User: The target is thioredoxin reductase (NADPH) from Bacillaceae, possibly a single domain of it.

Target sequence: MIENIVTVYISDNCAYCDKLIKTLNNWGIVFEQRNVSLNRDYMKELQEVGIYGTPVTYIRSTGQYILGLQINVMKKALAIE

Starting nanobody, numbered sequentially rather than by an antibody scheme: EVQLVESGGGLVQAGGFLRLSCELRGSTLGNHAMAWFRQAPGKEREFVAGMANNLYYAEFVKGRFTISRDNAKSTVYLQMSSLKPEDTAIYFCARMKRRLRIRDAEYYDYWGRGTQVTVSS

In silico complex, binder last:
Amino acid sequence: MIENIVTVYISDNCAYCDKLIKTLNNWGIVFEQRNVSLNRDYMKELQEVGIYGTPVTYIRSTGQYILGLQINVMKKALAIE
Amino acid sequence: EVQLVESGGGLVQAGGFLRLSCELRGSTLGNHAMAWFRQAPGKEREFVAGMANNLYYAEFVKGRFTISRDNAKSTVYLQMSSLKPEDTAIYFCARMKRRLRIRDAEYYDYWGRGTQVTVSS
């Protein structure tokens, strides 16, 4: 199984989630989407690390969770100029 | 052994269309990320379109090309329309190595030999 390096947790009716996805697509970042509105296990995954909101960008290679649309943090974590 | 075989290139008039095919042999497409790159004479290879969990297109495509796949045939397609002389290049199919930066050729481990597309003015 080939795993994605970036996972994005989103929810239904979430404008910031839409903006995050558009931003990652513009940057050419390959990612998996996990919709917490459609699968309770995804929300449980976030809660286990103390996060109770979306969107969240998870970077498997560093173990980093980024809550919200934190452009500068995301650029540093994904090594984008 | 894994092999990528491109076909469907040829000579077309400006404004015309072509469909390129890329057959993956020796493996299934599965959830592999796949992409098309192109290289014109004297230029560096550049990203055209990619398919992973999302669809990705280079800025110059501007809605003219569509990437798709047929898992049963282990084949990836590039439907090209409104072709311009600037689209003249060898088109390569590639399979991604690390699933992160779709536009960076360094992230791809298998490459086809390419298929020539020539667009006359």

Reply: Every structure and binding outcome here comes from computation, not measurement.

User: The first round puts leucine in place of the binder's Tyr56, in CDR2. The tyrosine rests against the target's Asn25, Gly28 and Ile29 and hydrogen-bonds to the Ile29 backbone. How does this alter recognition?

Reply: Predicted recognition worsens, so the starting design remains the baseline. Leucine only grazes the target's Asn25 and Gly28 and loses Ile29. It probably lacks the reach, and has no hydroxyl for the hydrogen bond.

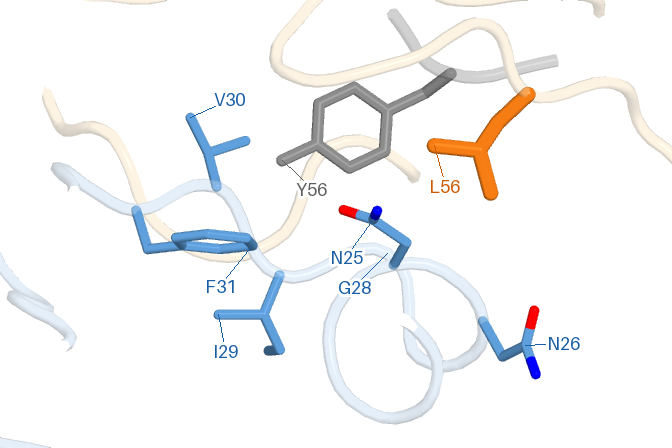
Leucine in place of Tyr56 near the target's Asn25, Gly28 and Ile29, with the old side chain gray, the new one orange and target residues blue. In every panel, a dashed line is a polar contact in that particular model; only those that persist from model to model count as bonds in the text.

User: Next is tyrosine in place of Arg103, in CDR3, which hydrogen-bonds to the backbone of the target's Asn26. In what direction, if any, would binding move?

Reply: Upward, by prediction, and this becomes the baseline. Tyr103 bonds to the backbone of the target's Asn25 and lies against Trp27 and Gly28, while the binder's Asn54 gains a bond to Asn25. The ring likely helps by covering the end of the target's helix while still offering a polar tip.

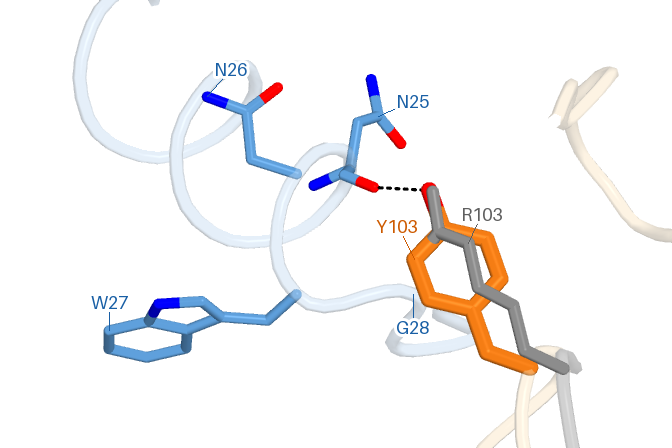
Tyrosine in place of Arg103, with the target's Asn25 through Gly28.

User: Now take valine in place of Tyr56 and phenylalanine in place of Tyr103. The tyrosines contact the target's Gly28 and Ile29, and its Asn25, Trp27 and Gly28, respectively. True or false: this binds less well than the baseline.

Reply: True, predicted binding is far weaker. Val56 makes no consistent contact, and Phe103 keeps the packing but loses the bond to the target's Asn25. Removing both hydroxyls and one ring plausibly costs grip, though the two effects cannot be separated.

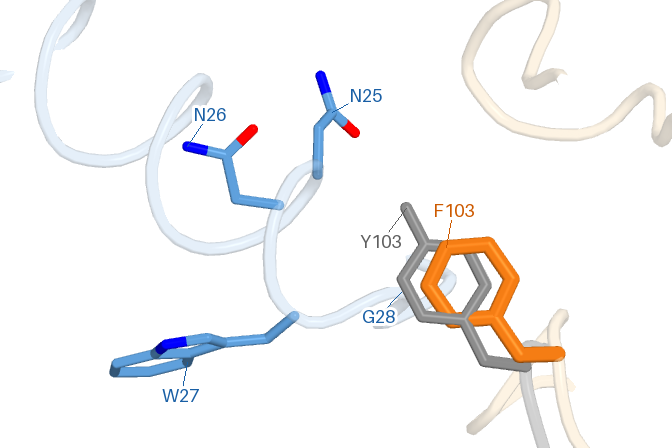
Phenylalanine in place of Tyr103, with the target's Asn25 through Gly28.

User: In CDR2, Ala52 touches the target's Val30, and Asn53 its Phe31. With leucine in place of Ala52 and serine in place of Asn53, how does the binder compare?

Reply: It is predicted to bind far worse, with no reliable placement on the target. Leucine may crowd a space suited to alanine, but this pair cannot establish that.

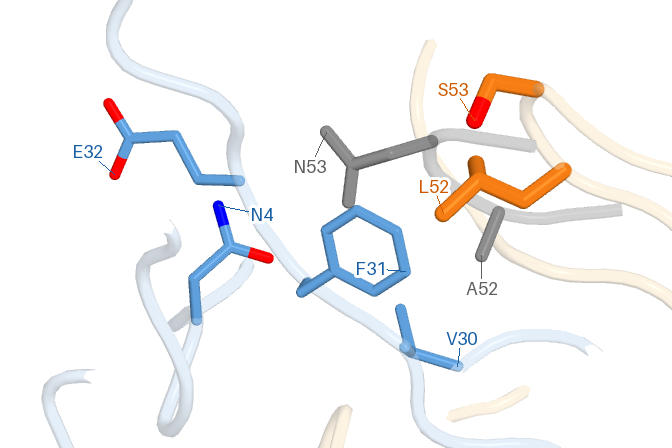
Leucine in place of Ala52 and serine in place of Asn53, near the target's Val30 and Phe31.

User: Consider tryptophan in place of Asn53, beside the target's Phe31, with alanine in place of Leu100. That CDR3 leucine packs against the target's Ile5 and Ile29 and shares a backbone hydrogen bond with Val30. Would you expect a destabilised complex?

Reply: Yes, it is likely to be severely destabilised, and no dependable pose emerges. Lost hydrophobic packing at 100, added bulk at 53, or both could be responsible.

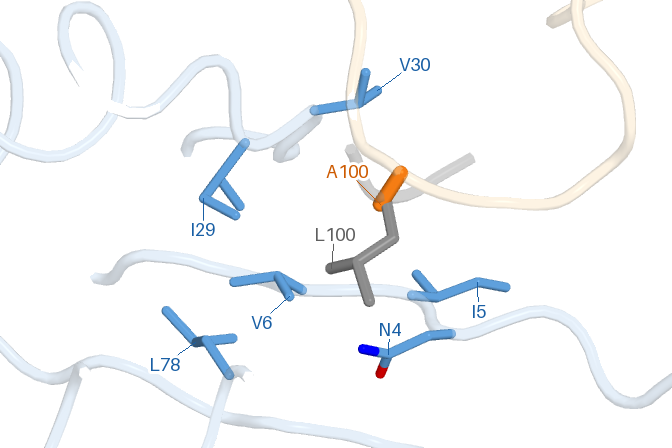
Alanine in place of Leu100, near the target's Ile5, Ile29 and Val30.

User: How does asparagine in place of Tyr56 alter recognition, given the tyrosine's contacts with the target's Gly28 and Ile29?

Reply: Predicted recognition worsens sharply. Asn56 bonds to the backbone of the target's Asn25 instead, and the binder's Asn31 and Asn54 lose their hydrogen bonds. A short polar side chain apparently cannot stand in for the ring.

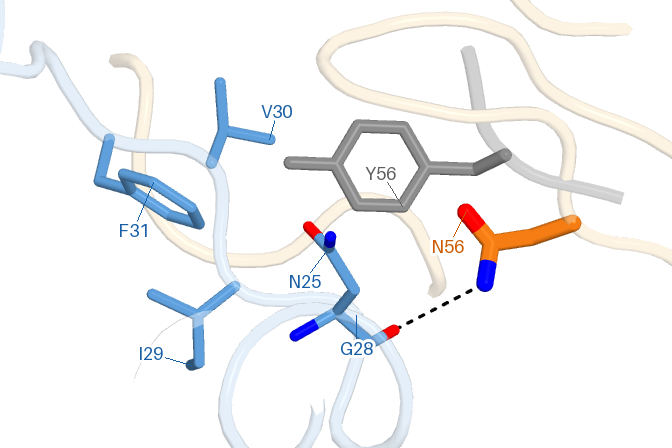
Asparagine in place of Tyr56, near the target's Asn25, Gly28 and Ile29.

User: This round has tryptophan in place of Leu100 and glutamine in place of Tyr103. The leucine sits against the target's Ile5 and Ile29, the tyrosine against Trp27 and Gly28. Which way does binding move, if at all?

Reply: Steeply downward in the prediction, which cannot place the binder with confidence. Tryptophan may be too large, and glutamine gives up the aromatic face, but either could explain it.

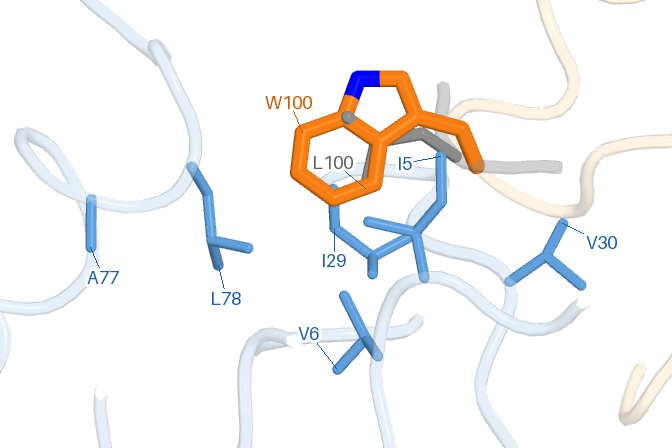
Tryptophan in place of Leu100, near the target's Ile5, Ile29 and Leu78.

User: Arg99, in CDR3, lies against the target's Ile2 and Val30 and hydrogen-bonds to Asn4. True or false: tryptophan in place of Arg99 weakens binding.

Reply: True, modelled binding falls greatly, and no convincing pose remains. A broad, rigid indole may not fit where a flexible chain does.

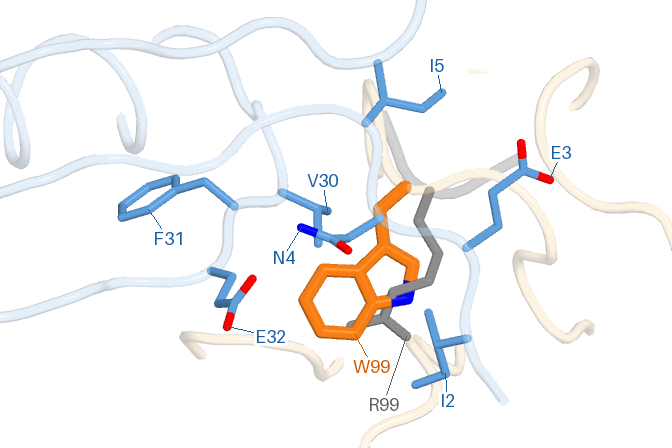
Tryptophan in place of Arg99, near the target's Ile2, Asn4 and Val30.

User: With serine in place of Tyr56, the residue against the target's Gly28 and Ile29, how does the binder compare?

Reply: It is expected to bind far worse. Ser56 has no lasting contact, although the binder's Asn53 picks up bonds to the target's Ile29 and Phe31 backbone. A hydroxyl seems of little use without the ring that carries it to the target.

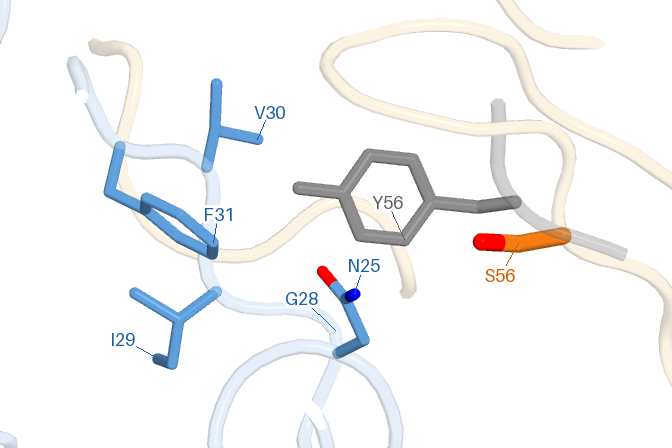
Serine in place of Tyr56, near the target's Gly28 and Ile29.

User: Would phenylalanine in place of Leu100, which meets the target's Ile5, Ile29 and Val30, destabilise the complex?

Reply: Yes, it is likely destabilised. Phe100 keeps those contacts and also reaches the target's Val6 and Leu78, but the binder's Asn31, Asn54 and Tyr103 lose hydrogen bonds while Asn53 gains others. The larger ring may shift how the surrounding loops sit.

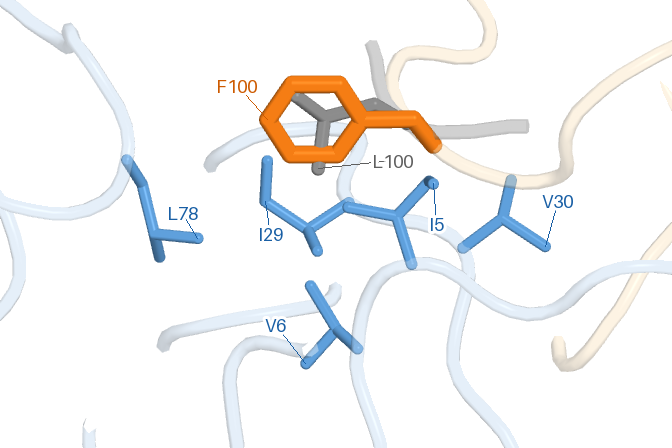
Phenylalanine in place of Leu100, near the target's Ile5, Val6, Ile29 and Leu78.

User: Now there is serine in place of Asn53, which touches the target's Phe31, and leucine in place of Arg99, which contacts Ile2, Asn4 and Val30. How does recognition change?

Reply: Predicted recognition improves, and both substitutions enter the baseline. Ser53 bonds to the backbone of the target's Phe31, and Leu99 packs against Ile2, Asn4 and Val30. Serine may suit the strand edge and leucine the largely nonpolar patch, though neither can be credited alone. Serine's presence here also points suspicion at Leu52 in the earlier pairing.

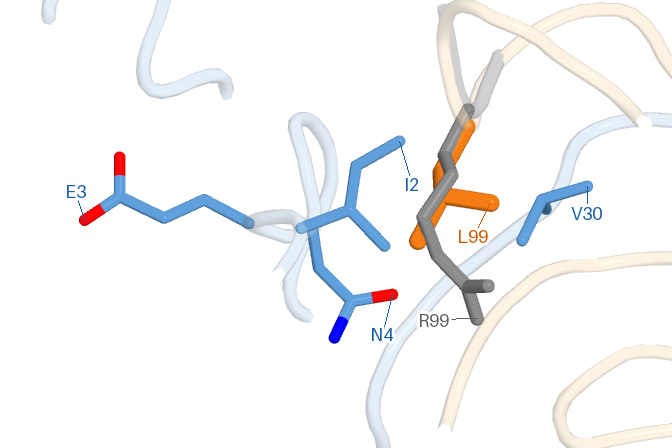
Leucine in place of Arg99, with the target's Ile2, Glu3, Asn4 and Val30.

User: On this baseline, Tyr56 contacts the target's Asn25, Gly28 and Ile29. In what direction, if any, would leucine in place of Tyr56 move binding?

Reply: Downward, as modelled. Leu56 packs against the target's Asn25 and Gly28 but loses Ile29, whose backbone bonds to the binder's Asn54 instead. That seems insufficient to replace tyrosine's combination of packing and hydrogen bonding.

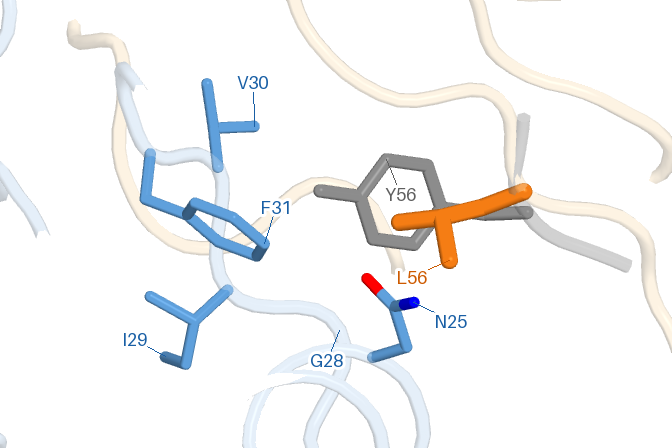
Leucine in place of Tyr56, near the target's Asn25, Gly28 and Ile29.

User: Arg98, in CDR3, leans on the target's Ile5. True or false: with valine in place of Arg98, the binder no longer binds as well.

Reply: False, it is predicted to bind better and becomes the baseline. Val98 touches the same target residue, so the contacts don't explain the gain. A compact nonpolar side chain may simply suit an isoleucine neighbour better than a long, charged one.

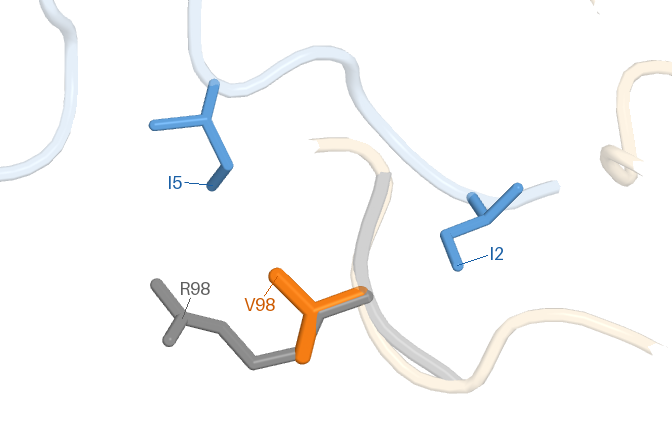
Valine in place of Arg98, with the target's Ile2 and Ile5.

User: Next come glutamine in place of Asn31, in CDR1, and leucine in place of Met96, in CDR3. The asparagine packs against the target's Ile2 and bonds to its backbone, while the methionine just brushes Ile2 and Val30. How does this compare?

Reply: Predicted binding is worse than the baseline's. Gln31 only skims the target's Ile2, without the hydrogen bond, and Leu96 stays as marginal as methionine. Glutamine's extra length may misplace the amide, though the leucine could also contribute.

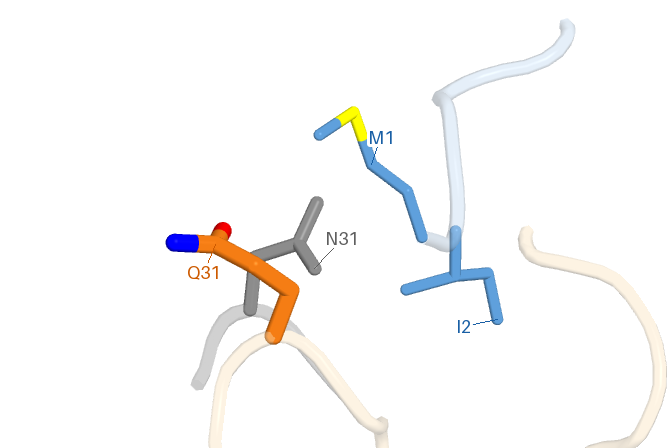
Glutamine in place of Asn31, with the target's Met1 and Ile2.

User: Would glycine in place of Leu100, with its packing against the target's Ile5 and Ile29 and backbone bond to Val30, destabilise the complex?

Reply: Yes, severe destabilisation is predicted, and the binder finds no trustworthy pose. Glycine removes the hydrophobic side chain and probably loosens the backbone that pairs with the target.

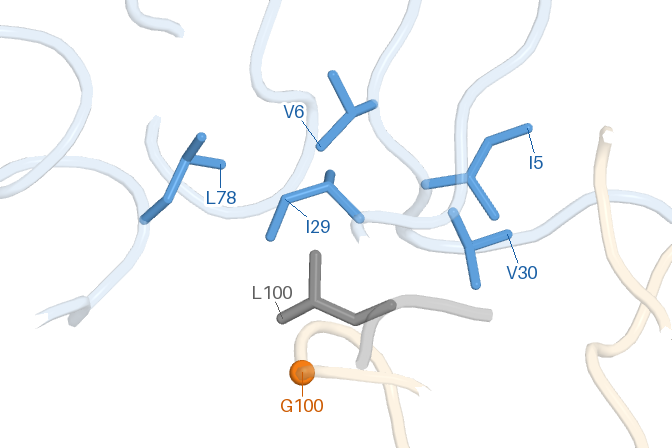
Glycine in place of Leu100, near the target's Ile5, Ile29 and Val30.

User: Take asparagine in place of Ser53, which bonds to the target's Phe31 backbone, and phenylalanine in place of Leu100, which packs against Ile5 and Ile29. How is recognition altered?

Reply: Predicted recognition is essentially unchanged, and the baseline stays. Asn53 keeps the bond and touches the target's Val30, while Phe100 trades Ile29 for Val6 and Leu78. Gains and losses may cancel, so phenylalanine appears tolerable in this setting.

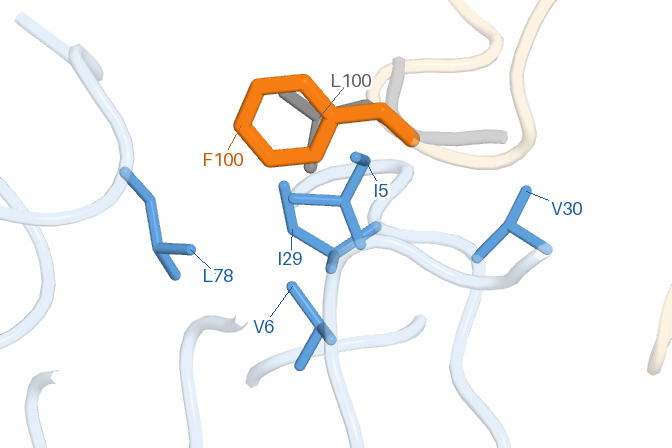
Phenylalanine in place of Leu100, near the target's Ile5, Val6, Ile29 and Leu78.

User: Tyr103 bonds to the target's Asn25 backbone and covers Trp27 and Gly28. Which way, if any, would histidine in place of Tyr103 move binding?

Reply: Far downward, by prediction. His103 bonds to the backbone of the target's Trp27 but loses the packing, and the binder's Asn31, Val98 and Leu100 lose contacts too. The smaller, more polar ring probably cannot cover this surface and still reach Asn25.

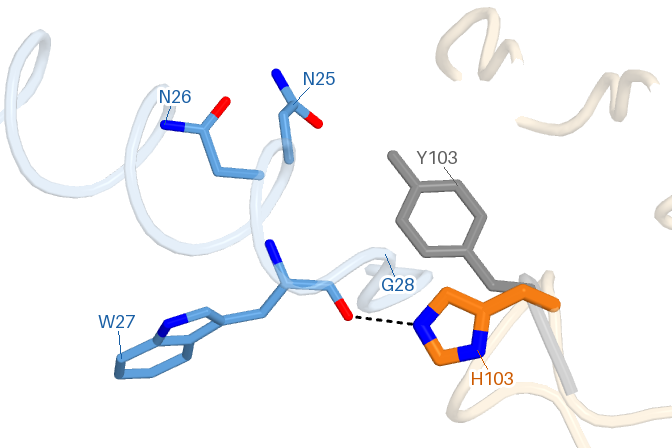
Histidine in place of Tyr103, with the target's Asn25 through Gly28.

User: This round has arginine in place of Leu99 and phenylalanine in place of Leu100. The first leucine touches the target's Ile2, Asn4 and Val30, the second Ile5 and Ile29. True or false: binding falls below the baseline.

Reply: True, it is predicted to bind less well. Arg99 keeps the packing and adds backbone bonds to the target's Glu3 and Ile5, and Phe100 again trades Ile29 for Val6 and Leu78. However, the binder's Asn31 lets go of Ile2, and Ser53 loses its bond to Phe31. The pair may settle CDR3 at the other loops' expense.

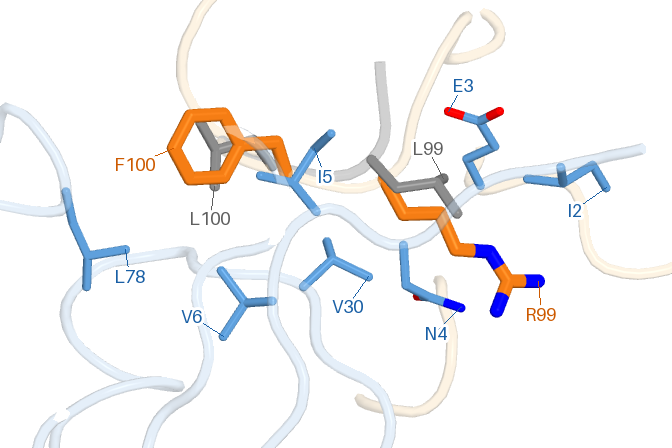
Arginine in place of Leu99 and phenylalanine in place of Leu100, near the target's Ile2 through Val6, Val30 and Leu78.

User: What about methionine in place of Leu99, against the target's Ile2, Asn4 and Val30, with glycine in place of Arg101, which bonds to the target's Ala79 backbone? How does the binder compare?

Reply: Computed binding is far worse, and the binder's position is uncertain. Glycine cannot make that side-chain bond and may slacken CDR3, but a role for methionine cannot be excluded.

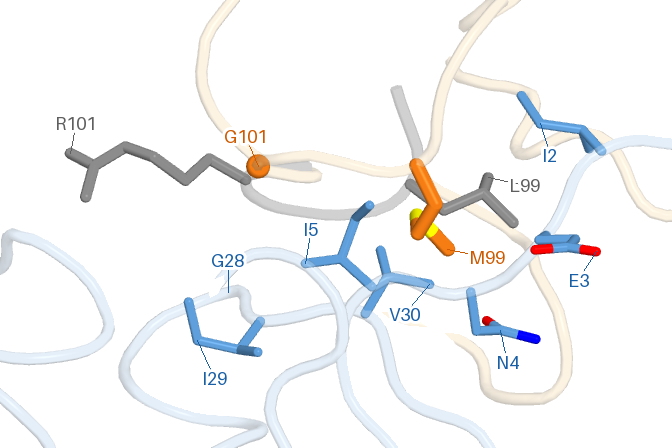
Methionine in place of Leu99 and glycine in place of Arg101, laid onto the baseline's pose near the target's Ile2, Asn4, Ile5 and Val30.

User: Which design is best overall?

Reply: The one with serine in place of Asn53, valine in place of Arg98, leucine in place of Arg99 and tyrosine in place of Arg103. It is predicted to bind far better than the start, with a confidently modelled interface.

Its sequence is: EVQLVESGGGLVQAGGFLRLSCELRGSTLGNHAMAWFRQAPGKEREFVAGMASNLYYAEFVKGRFTISRDNAKSTVYLQMSSLKPEDTAIYFCARMKVLLRIYDAEYYDYWGRGTQVTVSS

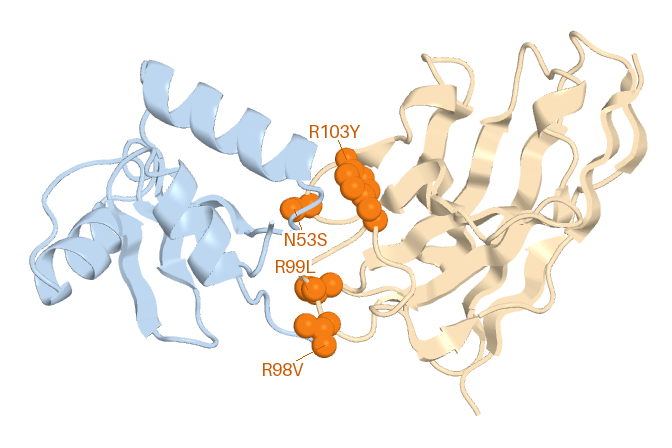
The whole final complex, with the target pale blue, the binder pale orange and the side chains that differ from the start as orange spheres.

User: What does this target want from a binder?

Reply: The predictions favor covering the target's Ile2 to Ile5 and Asn25 to Phe31 with well-fitted packing and hydrogen bonds to its backbone.

In the binder's CDR3, they favor modest aliphatic side chains: valine at 98, leucine at 99 alongside serine at 53, and leucine at 100. The backbones of Leu100 and Ile102 pair with the target's Val30 and Gly28. Tyrosines at the binder's 56 and 103 each supply a ring for packing and a hydroxyl that reaches the target's backbone. The best design also keeps a small Ala52 and hydrogen bonds from Asn31, Asn54 and Arg101, though none of these is varied alone.

The predictions argue against shorter side chains at 56, histidine at 103, tryptophan at 99 and glycine at 100. Phenylalanine at 100 at best breaks even, a reminder that touching more of the target need not help when neighbouring loops lose their hold.